# Substitutions in an antibody Fv against a flavohemoprotein globin domain

The target is the globin domain of Bacillus subtilis flavohemoprotein.

Target sequence: MLDNKTIEIIKSTVPVLQQHGETITGRFYDRMFQDHPELLNIFNQTNQKKKTQRTALANAVIAAAANIDQLGNIIPVVKQIGHKHRSIGIKPEHYPIVGKYLLIAIKDVLGDAATPDIMQAWEKAYGVIADAFIGIEK

Starting Fv, numbered sequentially along each chain: VH: QVQLVQSGAEVKKPGASVKVSCKAFGYTFTKYFIHWVRQAPGQGLEWVGWIYLLTGETKYAQKFQGRVTMTRDTSISTAYMELSRLRSDDTAVYYCARQGLEEPYLTMDVWGQGTMVTVSS VL: DIQMTQSPSSVSASVGDRVTIACRASQDIYDFLNWYQQRPGKAPQLLIYAADKLQSGVPSRFSGSGSGTDFTLTINSLQPEDFATYYCQQNRKGPTTFGGGTKLEIK

Structure prediction before any mutation:
Amino acid sequence: MLDNKTIEIIKSTVPVLQQHGETITGRFYDRMFQDHPELLNIFNQTNQKKKTQRTALANAVIAAAANIDQLGNIIPVVKQIGHKHRSIGIKPEHYPIVGKYLLIAIKDVLGDAATPDIMQAWEKAYGVIADAFIGIEK
Amino acid sequence: QVQLVQSGAEVKKPGASVKVSCKAFGYTFTKYFIHWVRQAPGQGLEWVGWIYLLTGETKYAQKFQGRVTMTRDTSISTAYMELSRLRSDDTAVYYCARQGLEEPYLTMDVWGQGTMVTVSS
Amino acid sequence: DIQMTQSPSSVSASVGDRVTIACRASQDIYDFLNWYQQRPGKAPQLLIYAADKLQSGVPSRFSGSGSGTDFTLTINSLQPEDFATYYCQQNRKGPTTFGGGTKLEIK
Repeated sequence: MLDNKTIEIIKSTVPVLQQHGETITGRFYDRMFQDHPELLNIFNQTNQKKKTQRTALANAVIAAAANIDQLGNIIPVVKQIGHKHRSIGIKPEHYPIVGKYLLIAIKDVLGDAATPDIMQAWEKAYGVIADAFIGIEK
Repeated sequence: QVQLVQSGAEVKKPGASVKVSCKAFGYTFTKYFIHWVRQAPGQGLEWVGWIYLLTGETKYAQKFQGRVTMTRDTSISTAYMELSRLRSDDTAVYYCARQGLEEPYLTMDVWGQGTMVTVSS
Repeated sequence: DIQMTQSPSSVSASVGDRVTIACRASQDIYDFLNWYQQRPGKAPQLLIYAADKLQSGVPSRFSGSGSGTDFTLTINSLQPEDFATYYCQQNRKGPTTFGGGTKLEIK
């Protein structure tokens, strides 16, 4: 359960991240695959939709974050995302790796505004979002 | 109407402190950062620091570390900058400016009118 | 800290002229570059953000370009109200920093 200040921080930062969704997606994947080349095989299974799939993941996390206080309202979408991740081989242990590089990319987009308070809020929110995706698989 | 209104001019002696206020109108105060930027007579813009109004988190330029304190009172939508141990080279106009996370993203899009602080013996 | 270098420090021009002002960052700031106009005796006003986007209400004779380290503000068909000092500012990395300014004067 996230406190109200964390929820407010997340919701207030969603617009700038939505504006820069392609930048987040590009930097996230570039760095993640550099450090974890084994994940390329999971995403290469969908090479025809490679750019669309990468954008969809970042957009899904940001959309879930926009509704972080009401994740129940997006249960069909969370279910669909969890299903899609499993169908291409994404496992629960991959979500901490994904989270690390997504947070780095968010920090890059926020630039000077990437304060410790904002980044801590995003770390907590990602944890809740990832648990929601994993919990559907359980 | 979105605006920032600052407190009036101050004349101080060396060694004193000054506290400048910046009151916000026409928007949700806590969604923004407030930056403080000063300009000595005939000189360019110099960043002093910011405060994130939602949390109270601050960051100061190294030059001002230990002499500046930025605070806010969210109940009256007002930010403050206090500068202590004043010197003659602190003579400047001090501006507050808001920085938002919505368009125009990450910019100082609204500025106060400025507060002249004169430090003289 | 990221150093922002503006050139020229001043320029004289006539109404109707085209003026170009340069700003260079000491390291890559992507498009995190803003331009401000400061008329004499007034607070700065946001002119251009994200290197090339005009702030609401800014005339189309103003344009910005560049990315990375080299940026340009261009004013086409200079008007009397454009005689002011112009500052670039990076917001990529803390602390945010300003260029030294370019004073645009009537010839």

All structures and effects on binding described here are computed predictions, not measurements.

## Round 1: heavy E57Y/E102W, light R92Q

Against the target, the heavy E57Y/E102W, light R92Q variant is predicted to perform worse than the starting design, which remains the working design. Originally, heavy Glu57 hydrogen-bonds to target Thr115, heavy Glu102 rests on target Pro15, and light Arg92 forms a salt bridge with target Asp108. The variant has no reliable pose, but losing that bridge and adding two bulky rings are plausible costs.

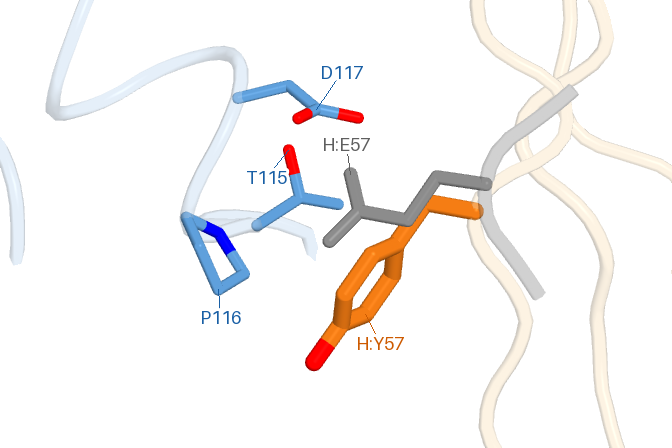
Heavy E57Y beside target Thr115, Pro116 and Asp117, with the old side chain gray, the new one orange and the target blue. Here and below, any dashes link polar atoms that lie close in one sampled model; the discussion ignores those that don't recur across predictions.

## Round 2: heavy W50N/T55Y/L106V, light F32V

Heavy W50N/T55Y/L106V with light F32V: a far worse predicted binder. Heavy Trp50, heavy Leu106 and light Phe32, which cover target Thr115, Val16 and Val109 respectively, all shrink. Heavy Thr55, a hydrogen-bond partner of target Asp117, grows considerably. The new arrangement is uncertain, so poorer packing is only an inference.

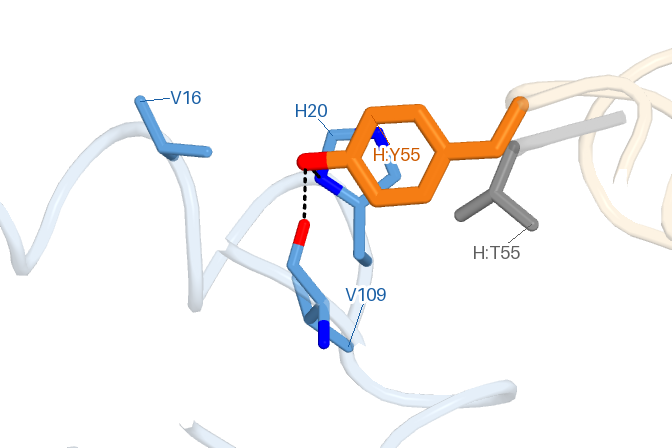
Heavy T55Y near target Val16, His20 and Val109, with the old binder superimposed on the new pose.

## Round 3: heavy E57D, light Y30G/T96H

Predicted binding, given heavy E57D and light Y30G/T96H, drops sharply. No dependable complex emerges. Heavy Asp57 keeps its charge but may be too short to reach target Thr115. Light Gly30 gives up the ring that lies against target Arg27, while light His96 adds bulk where threonine only grazes target Asp112.

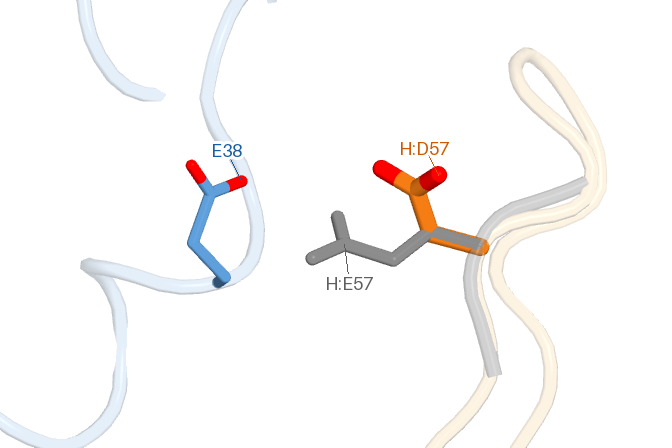
Heavy E57D near target Glu38, with the old binder overlaid on the new pose.

## Round 4: heavy L54F/E57D

On this prediction, heavy L54F/E57D would make binding much weaker. Heavy Leu54 fits against target Glu8 and Ile9, a helical surface that may not accept a rigid ring. E57D again accompanies an unresolved pose, casting suspicion on the shorter acid without isolating it.

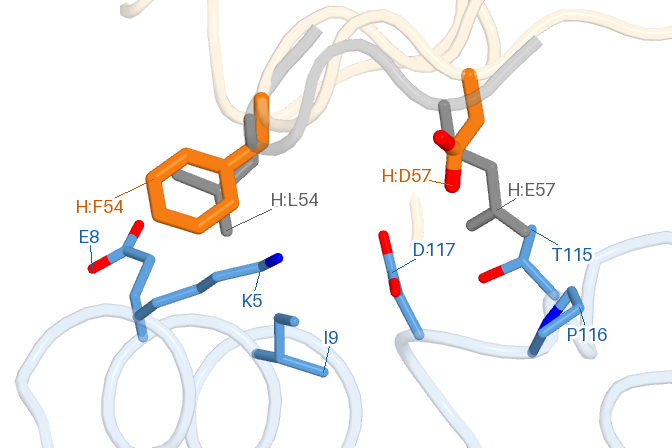
Heavy L54F/E57D with target Lys5, Glu8, Ile9 and Thr115 to Asp117.

## Round 5: heavy T55S/P104N/Y105I

Against the target, the heavy T55S/P104N/Y105I variant is predicted to perform on par with the working design, and is not kept. Heavy Ser55 retains a hydroxyl and the hydrogen bond to target Asp117, though it leaves Lys5. Heavy Ile105 meets target Val16 and Gln19 as tyrosine does, exchanging Pro15 for His20. Heavy position 104 makes no lasting contact either way. Gains and losses elsewhere appear to balance.

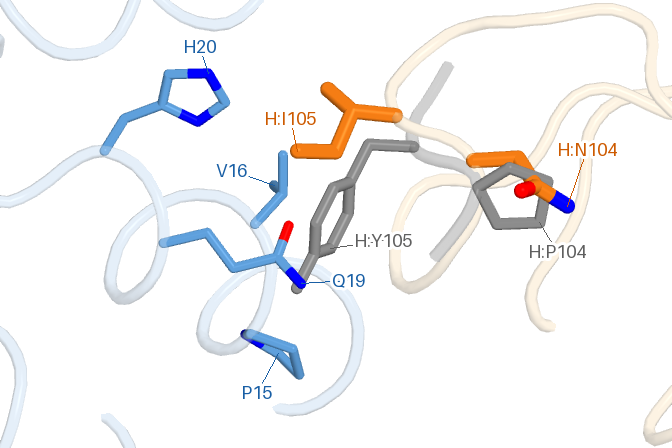
Heavy P104N/Y105I beside target Pro15, Val16, Gln19 and His20.

## Round 6: heavy L54S/E102Y, light F32Y/R92H

Heavy L54S/E102Y with light F32Y/R92H: a much poorer binder in the prediction. Heavy Ser54 offers target Ile9 little nonpolar surface, and light His92 is unlikely to preserve the salt bridge to target Asp108. The tyrosines alter side chains that meet target Pro15 and Val109. Without a trustworthy pose, these remain candidate causes.

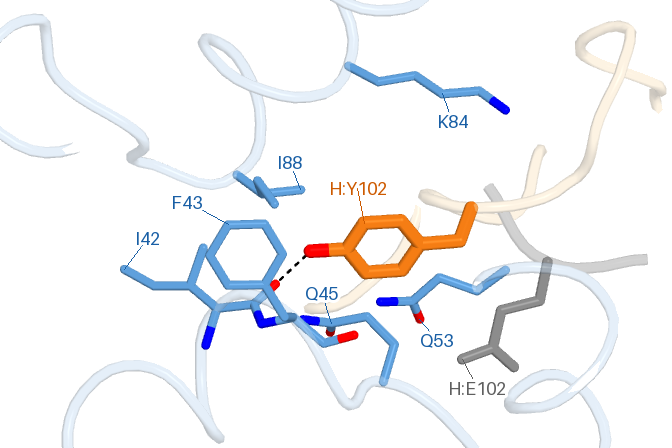
Heavy E102Y near target Ile42, Phe43, Gln45 and Lys84, with the old binder superimposed on the new pose.

## Round 7: heavy F33Y/T55D/Y105I

Modelled binding, given heavy F33Y/T55D/Y105I, falls steeply, and the Fv cannot be placed with confidence. Y105I is tolerated in round 5, so suspicion falls on its companions. Heavy Asp55 would put a negative charge beside target Asp117, and heavy Tyr33 adds a hydroxyl where phenylalanine fits against target Ala113 and Thr115.

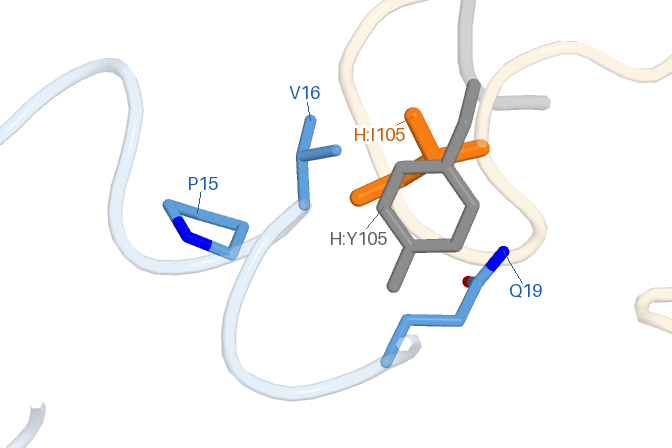
Heavy Y105I with target Pro15, Val16 and Gln19.

## Round 8: heavy P104N/Y105I, light Y30G

On this prediction, heavy P104N/Y105I with light Y30G would leave binding about the same, so the working design stands. Heavy Ile105 touches target Val16 and His20 but not Pro15 or Gln19, and light Gly30 loses target Arg27. In possible compensation, heavy Glu102 gains a backbone hydrogen bond to target Gln19, and heavy Leu106 reaches target Leu110. Neither replaced tyrosine seems essential.

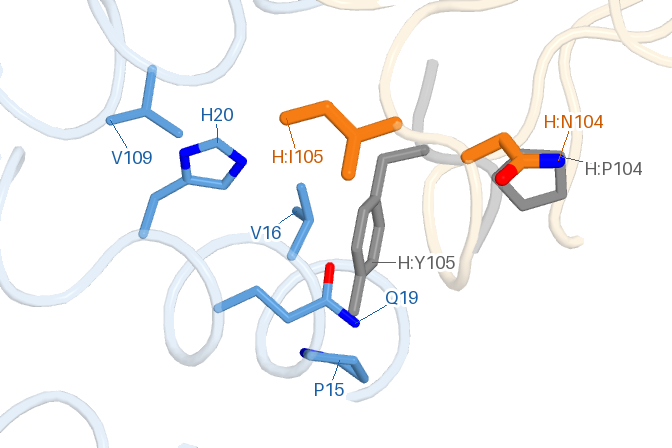
Heavy P104N/Y105I with target Pro15, Val16, Gln19, His20 and Val109.

## Round 9: heavy L101H/Y105L, light F32V/N91L

Against the target, the heavy L101H/Y105L, light F32V/N91L variant is predicted to perform far worse than the working design. Its placement is unreliable. Polar histidine replaces heavy Leu101 at target Thr13, and light Phe32 again loses the ring that covers target Val109. Light Asn91 bonds to target Asp112 through the backbone, which leucine could disturb by reshaping the loop.

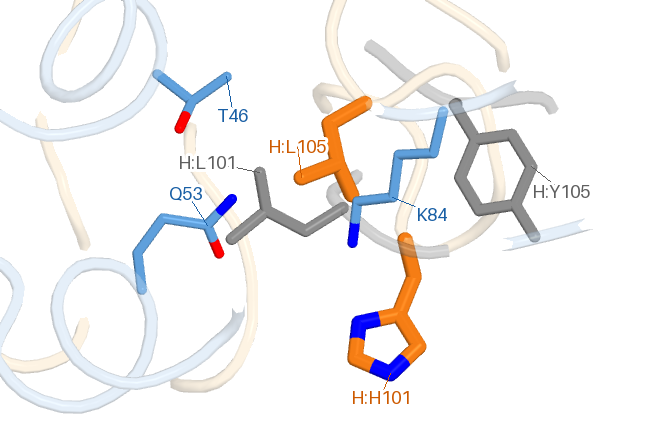
Heavy L101H/Y105L near target Thr46, Gln53 and Lys84, with the old binder overlaid on the new pose.

## Round 10: heavy L54I/P104A, light Y30R

Heavy L54I/P104A with light Y30R: a better predicted binder, and the new working design. Heavy Ile54 preserves the packing against target Glu8 and Ile9 and adds a backbone hydrogen bond to Lys5. Light Arg30 stays against target Arg27 despite their like charges, and hydrogen-bonds to the backbone of target Asp108. Heavy Ala104 makes no stable contact, while heavy Tyr105 releases target Pro15 and Gln19. The new bonds may outweigh these losses, but no single substitution can be credited.

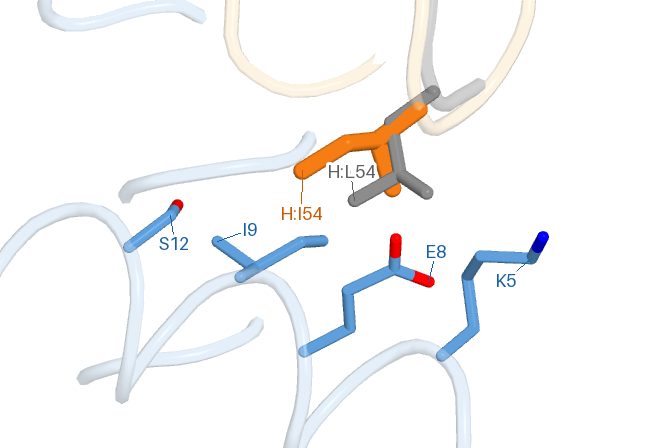
Heavy L54I beside target Lys5, Glu8, Ile9 and Ser12.

## Round 11: heavy L101F, light I29V/Q55H/T96V

Predicted binding, given heavy L101F and light I29V/Q55H/T96V, rises, and all four substitutions are carried forward. Heavy Leu101 only brushes target Ser12 and Val16. Phenylalanine lies against target Ser12, Thr13, Val16, Leu110 and Ile118, and shares a backbone hydrogen bond with Val16. Elsewhere, heavy Trp50 gains a hydrogen bond to target Asp112.

Light positions 29 and 55 remain without steady contacts, and light Val96 skims target Asp112 as threonine does. A ring filling a largely nonpolar patch between helices is therefore the likeliest explanation, though it is not tested alone.

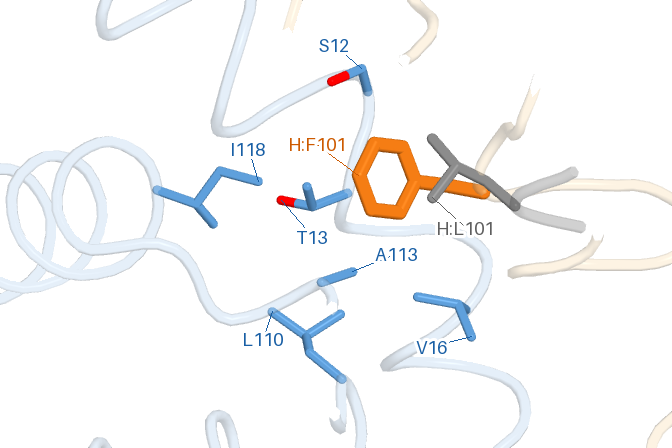
Heavy L101F among target Ser12, Thr13, Val16, Leu110, Ala113 and Ile118.

## Round 12: heavy I54L/F101L, light R30Y

On this prediction, heavy I54L/F101L with light R30Y would make binding much weaker. Each substitution restores a starting residue. Heavy Leu101 scarcely reaches target Ser12, heavy Leu54 loses target Lys5, and heavy Thr55 loses its hydrogen bond to target Asp117. Light Tyr30 bonds to target Arg27 but relinquishes Asp108. The result supports the three replaced residues as a group, and they stay.

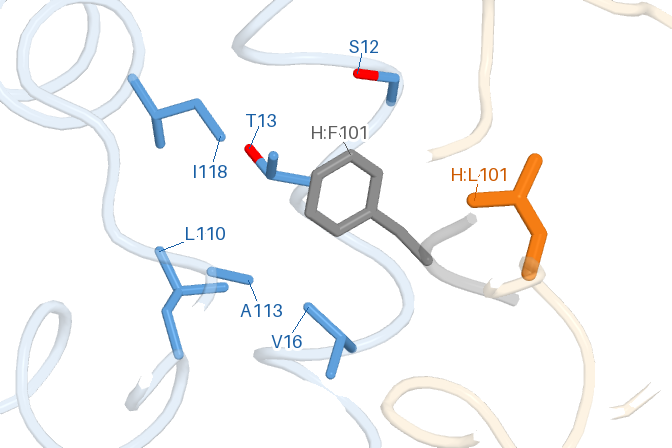
Heavy F101L among target Ser12, Thr13, Val16, Leu110, Ala113 and Ile118.

## Round 13: heavy W50Y, light R92T/G94V

Against the target, the heavy W50Y, light R92T/G94V variant is expected to perform far worse than the working design. All three original residues hydrogen-bond to target Asp112, the light pair through their backbones. No convincing pose remains. Tyrosine may not reproduce tryptophan's bonding geometry, and valine may prevent a loop shape that glycine allows.

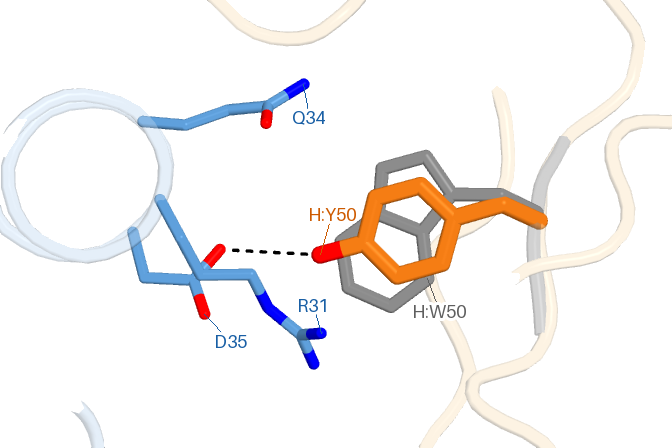
Heavy W50Y near target Arg31, Gln34 and Asp35, with the old binder superimposed on the new pose.

## Round 14: heavy Y105I/T107A

Heavy Y105I/T107A: essentially no change in predicted binding, and the pair is not adopted. Heavy Tyr105 touches target Val16, Gln19 and His20, whereas isoleucine holds no persistent contact. Heavy position 107 has none before or after. Heavy Ala104 now meets target Gln19 and heavy Phe101 reaches target Ala113, perhaps offsetting the loss.

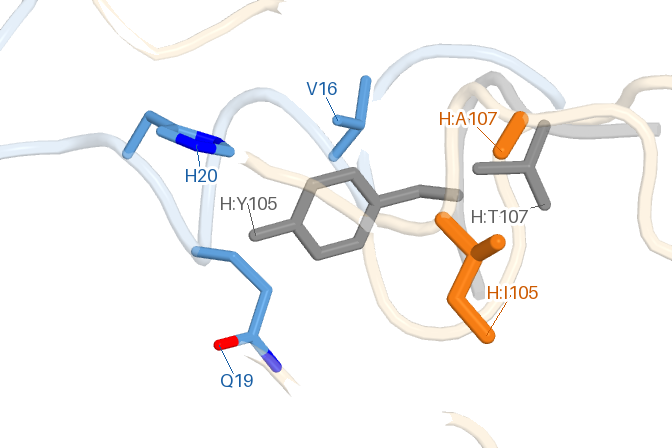
Heavy Y105I/T107A with target Val16, Gln19 and His20.

## Round 15: heavy I54H/T55K/E102V

Computed binding, given heavy I54H/T55K/E102V, drops greatly, leaving the pose in doubt. Heavy His54 brings a polar ring to the contact with target Ile9, and heavy Val102 alters the one with target Pro15. Heavy Lys55 complements target Asp117 in charge, but may be too long to replace threonine's close hydrogen bond.

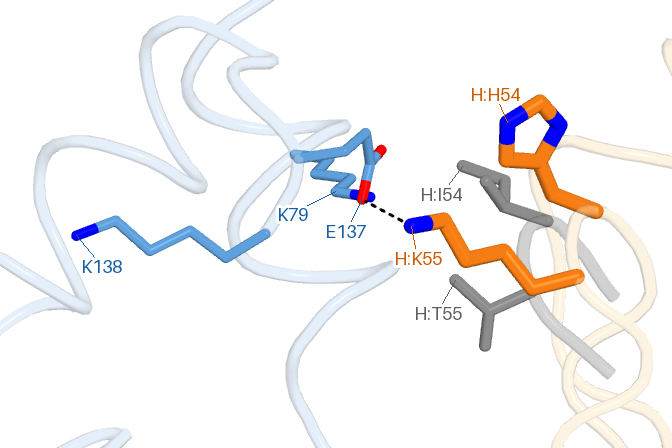
Heavy I54H/T55K near target Lys79, Glu137 and Lys138, with the old binder overlaid on the new pose.

## Round 16: heavy Q99L/T107A

On this prediction, heavy Q99L/T107A would make binding stronger, and both substitutions join the working design. Heavy Gln99 only grazes target Ala113, and neither new residue contacts the target consistently. Heavy Phe101 gains packing against Ala113, but it does so in round 14 without benefit, so the contacts do not explain the gain. An effect on loop shape is possible.

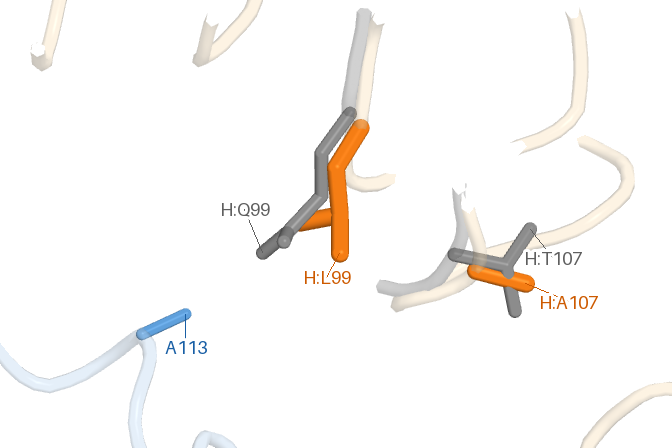
Heavy Q99L/T107A with target Ala113.

## Round 17: heavy T30Y/I54H/E57T, light R92L

Against the target, the heavy T30Y/I54H/E57T, light R92L variant is predicted to perform far worse than the working design. The complex is poorly defined. Heavy Thr57 may fall short of glutamate's hydrogen bonds to target Thr115 and the Asp117 backbone, and heavy His54 again replaces an aliphatic contact. Heavy Tyr30 adds bulk near target Glu8, while light Leu92 could unsettle the backbone bond to target Asp112.

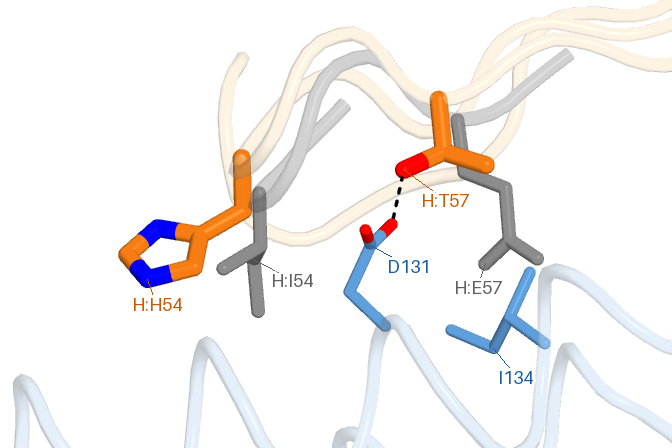
Heavy I54H/E57T near target Asp131 and Ile134, with the old binder superimposed on the new pose.

## Round 18: heavy F101L/Y105I

Heavy F101L/Y105I: probably a worse binder by prediction, and not retained. Heavy Leu101 keeps target Thr13 but loses Ser12, Val16, Leu110 and Ala113. Heavy Ile105 gives up target Val16 and His20. Since Y105I appears in several neutral variants, removal of the Phe101 ring is the likelier cause.

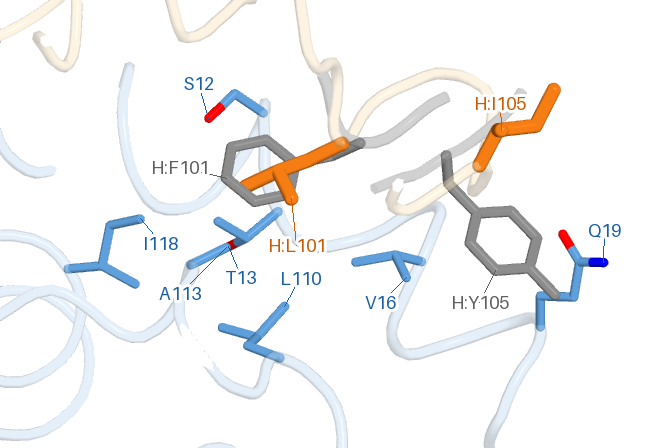
Heavy F101L/Y105I with target Ser12, Thr13, Val16, Gln19, Leu110, Ala113 and Ile118.

## The resulting design

The best design comes from round 16 and is predicted to bind far better than the start. It carries heavy L54I/Q99L/L101F/P104A/T107A and light I29V/Y30R/Q55H/T96V.

Final Fv: VH: QVQLVQSGAEVKKPGASVKVSCKAFGYTFTKYFIHWVRQAPGQGLEWVGWIYLITGETKYAQKFQGRVTMTRDTSISTAYMELSRLRSDDTAVYYCARLGFEEAYLAMDVWGQGTMVTVSS VL: DIQMTQSPSSVSASVGDRVTIACRASQDVRDFLNWYQQRPGKAPQLLIYAADKLHSGVPSRFSGSGSGTDFTLTINSLQPEDFATYYCQQNRKGPVTFGGGTKLEIK

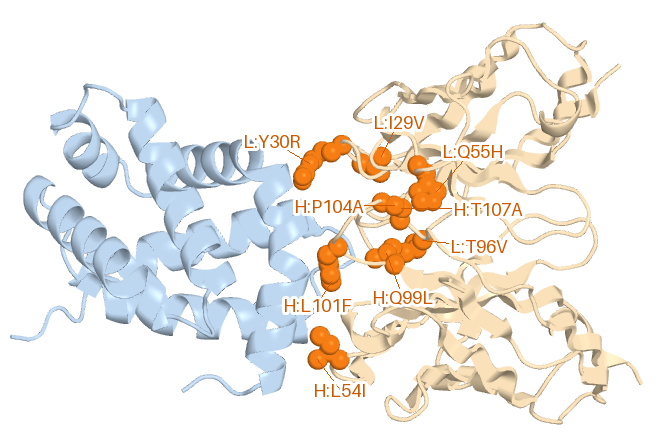
The final complex, with the target pale blue, the binder pale orange and side chains that differ from the start as orange spheres.

## What this target wants from a binder

The predictions favor nonpolar packing against the target's helices: phenylalanine at heavy 101 spanning target Thr13, Val16 and Leu110, and isoleucine at heavy 54 against target Lys5, Glu8 and Ile9. Heavy Phe33, Tyr52 and Leu106 and light Phe32 extend that surface.

They also favor preserving the hydrogen bonds around it. Heavy Trp50 and the backbones of light Asn91, Arg92 and Gly94 hold target Asp112, which also forms a salt bridge with heavy Lys59. A small hydroxyl side chain at heavy 55 suits target Asp117. Glutamate at heavy 57 reaches target Thr115, and arginine at light 30 reaches the target Asp108 backbone, each despite a nearby like charge. Heavy positions 104, 105 and 107 are more forgiving.

The predictions disfavor variants with bulky or charged residues at heavy 55, polar or aromatic residues at heavy 54, smaller side chains at heavy 101 or light 32, or replacements for heavy Glu57, heavy Glu102 or the tested residues around target Asp112. These changes all occur in combinations, so each individual warning is an inference.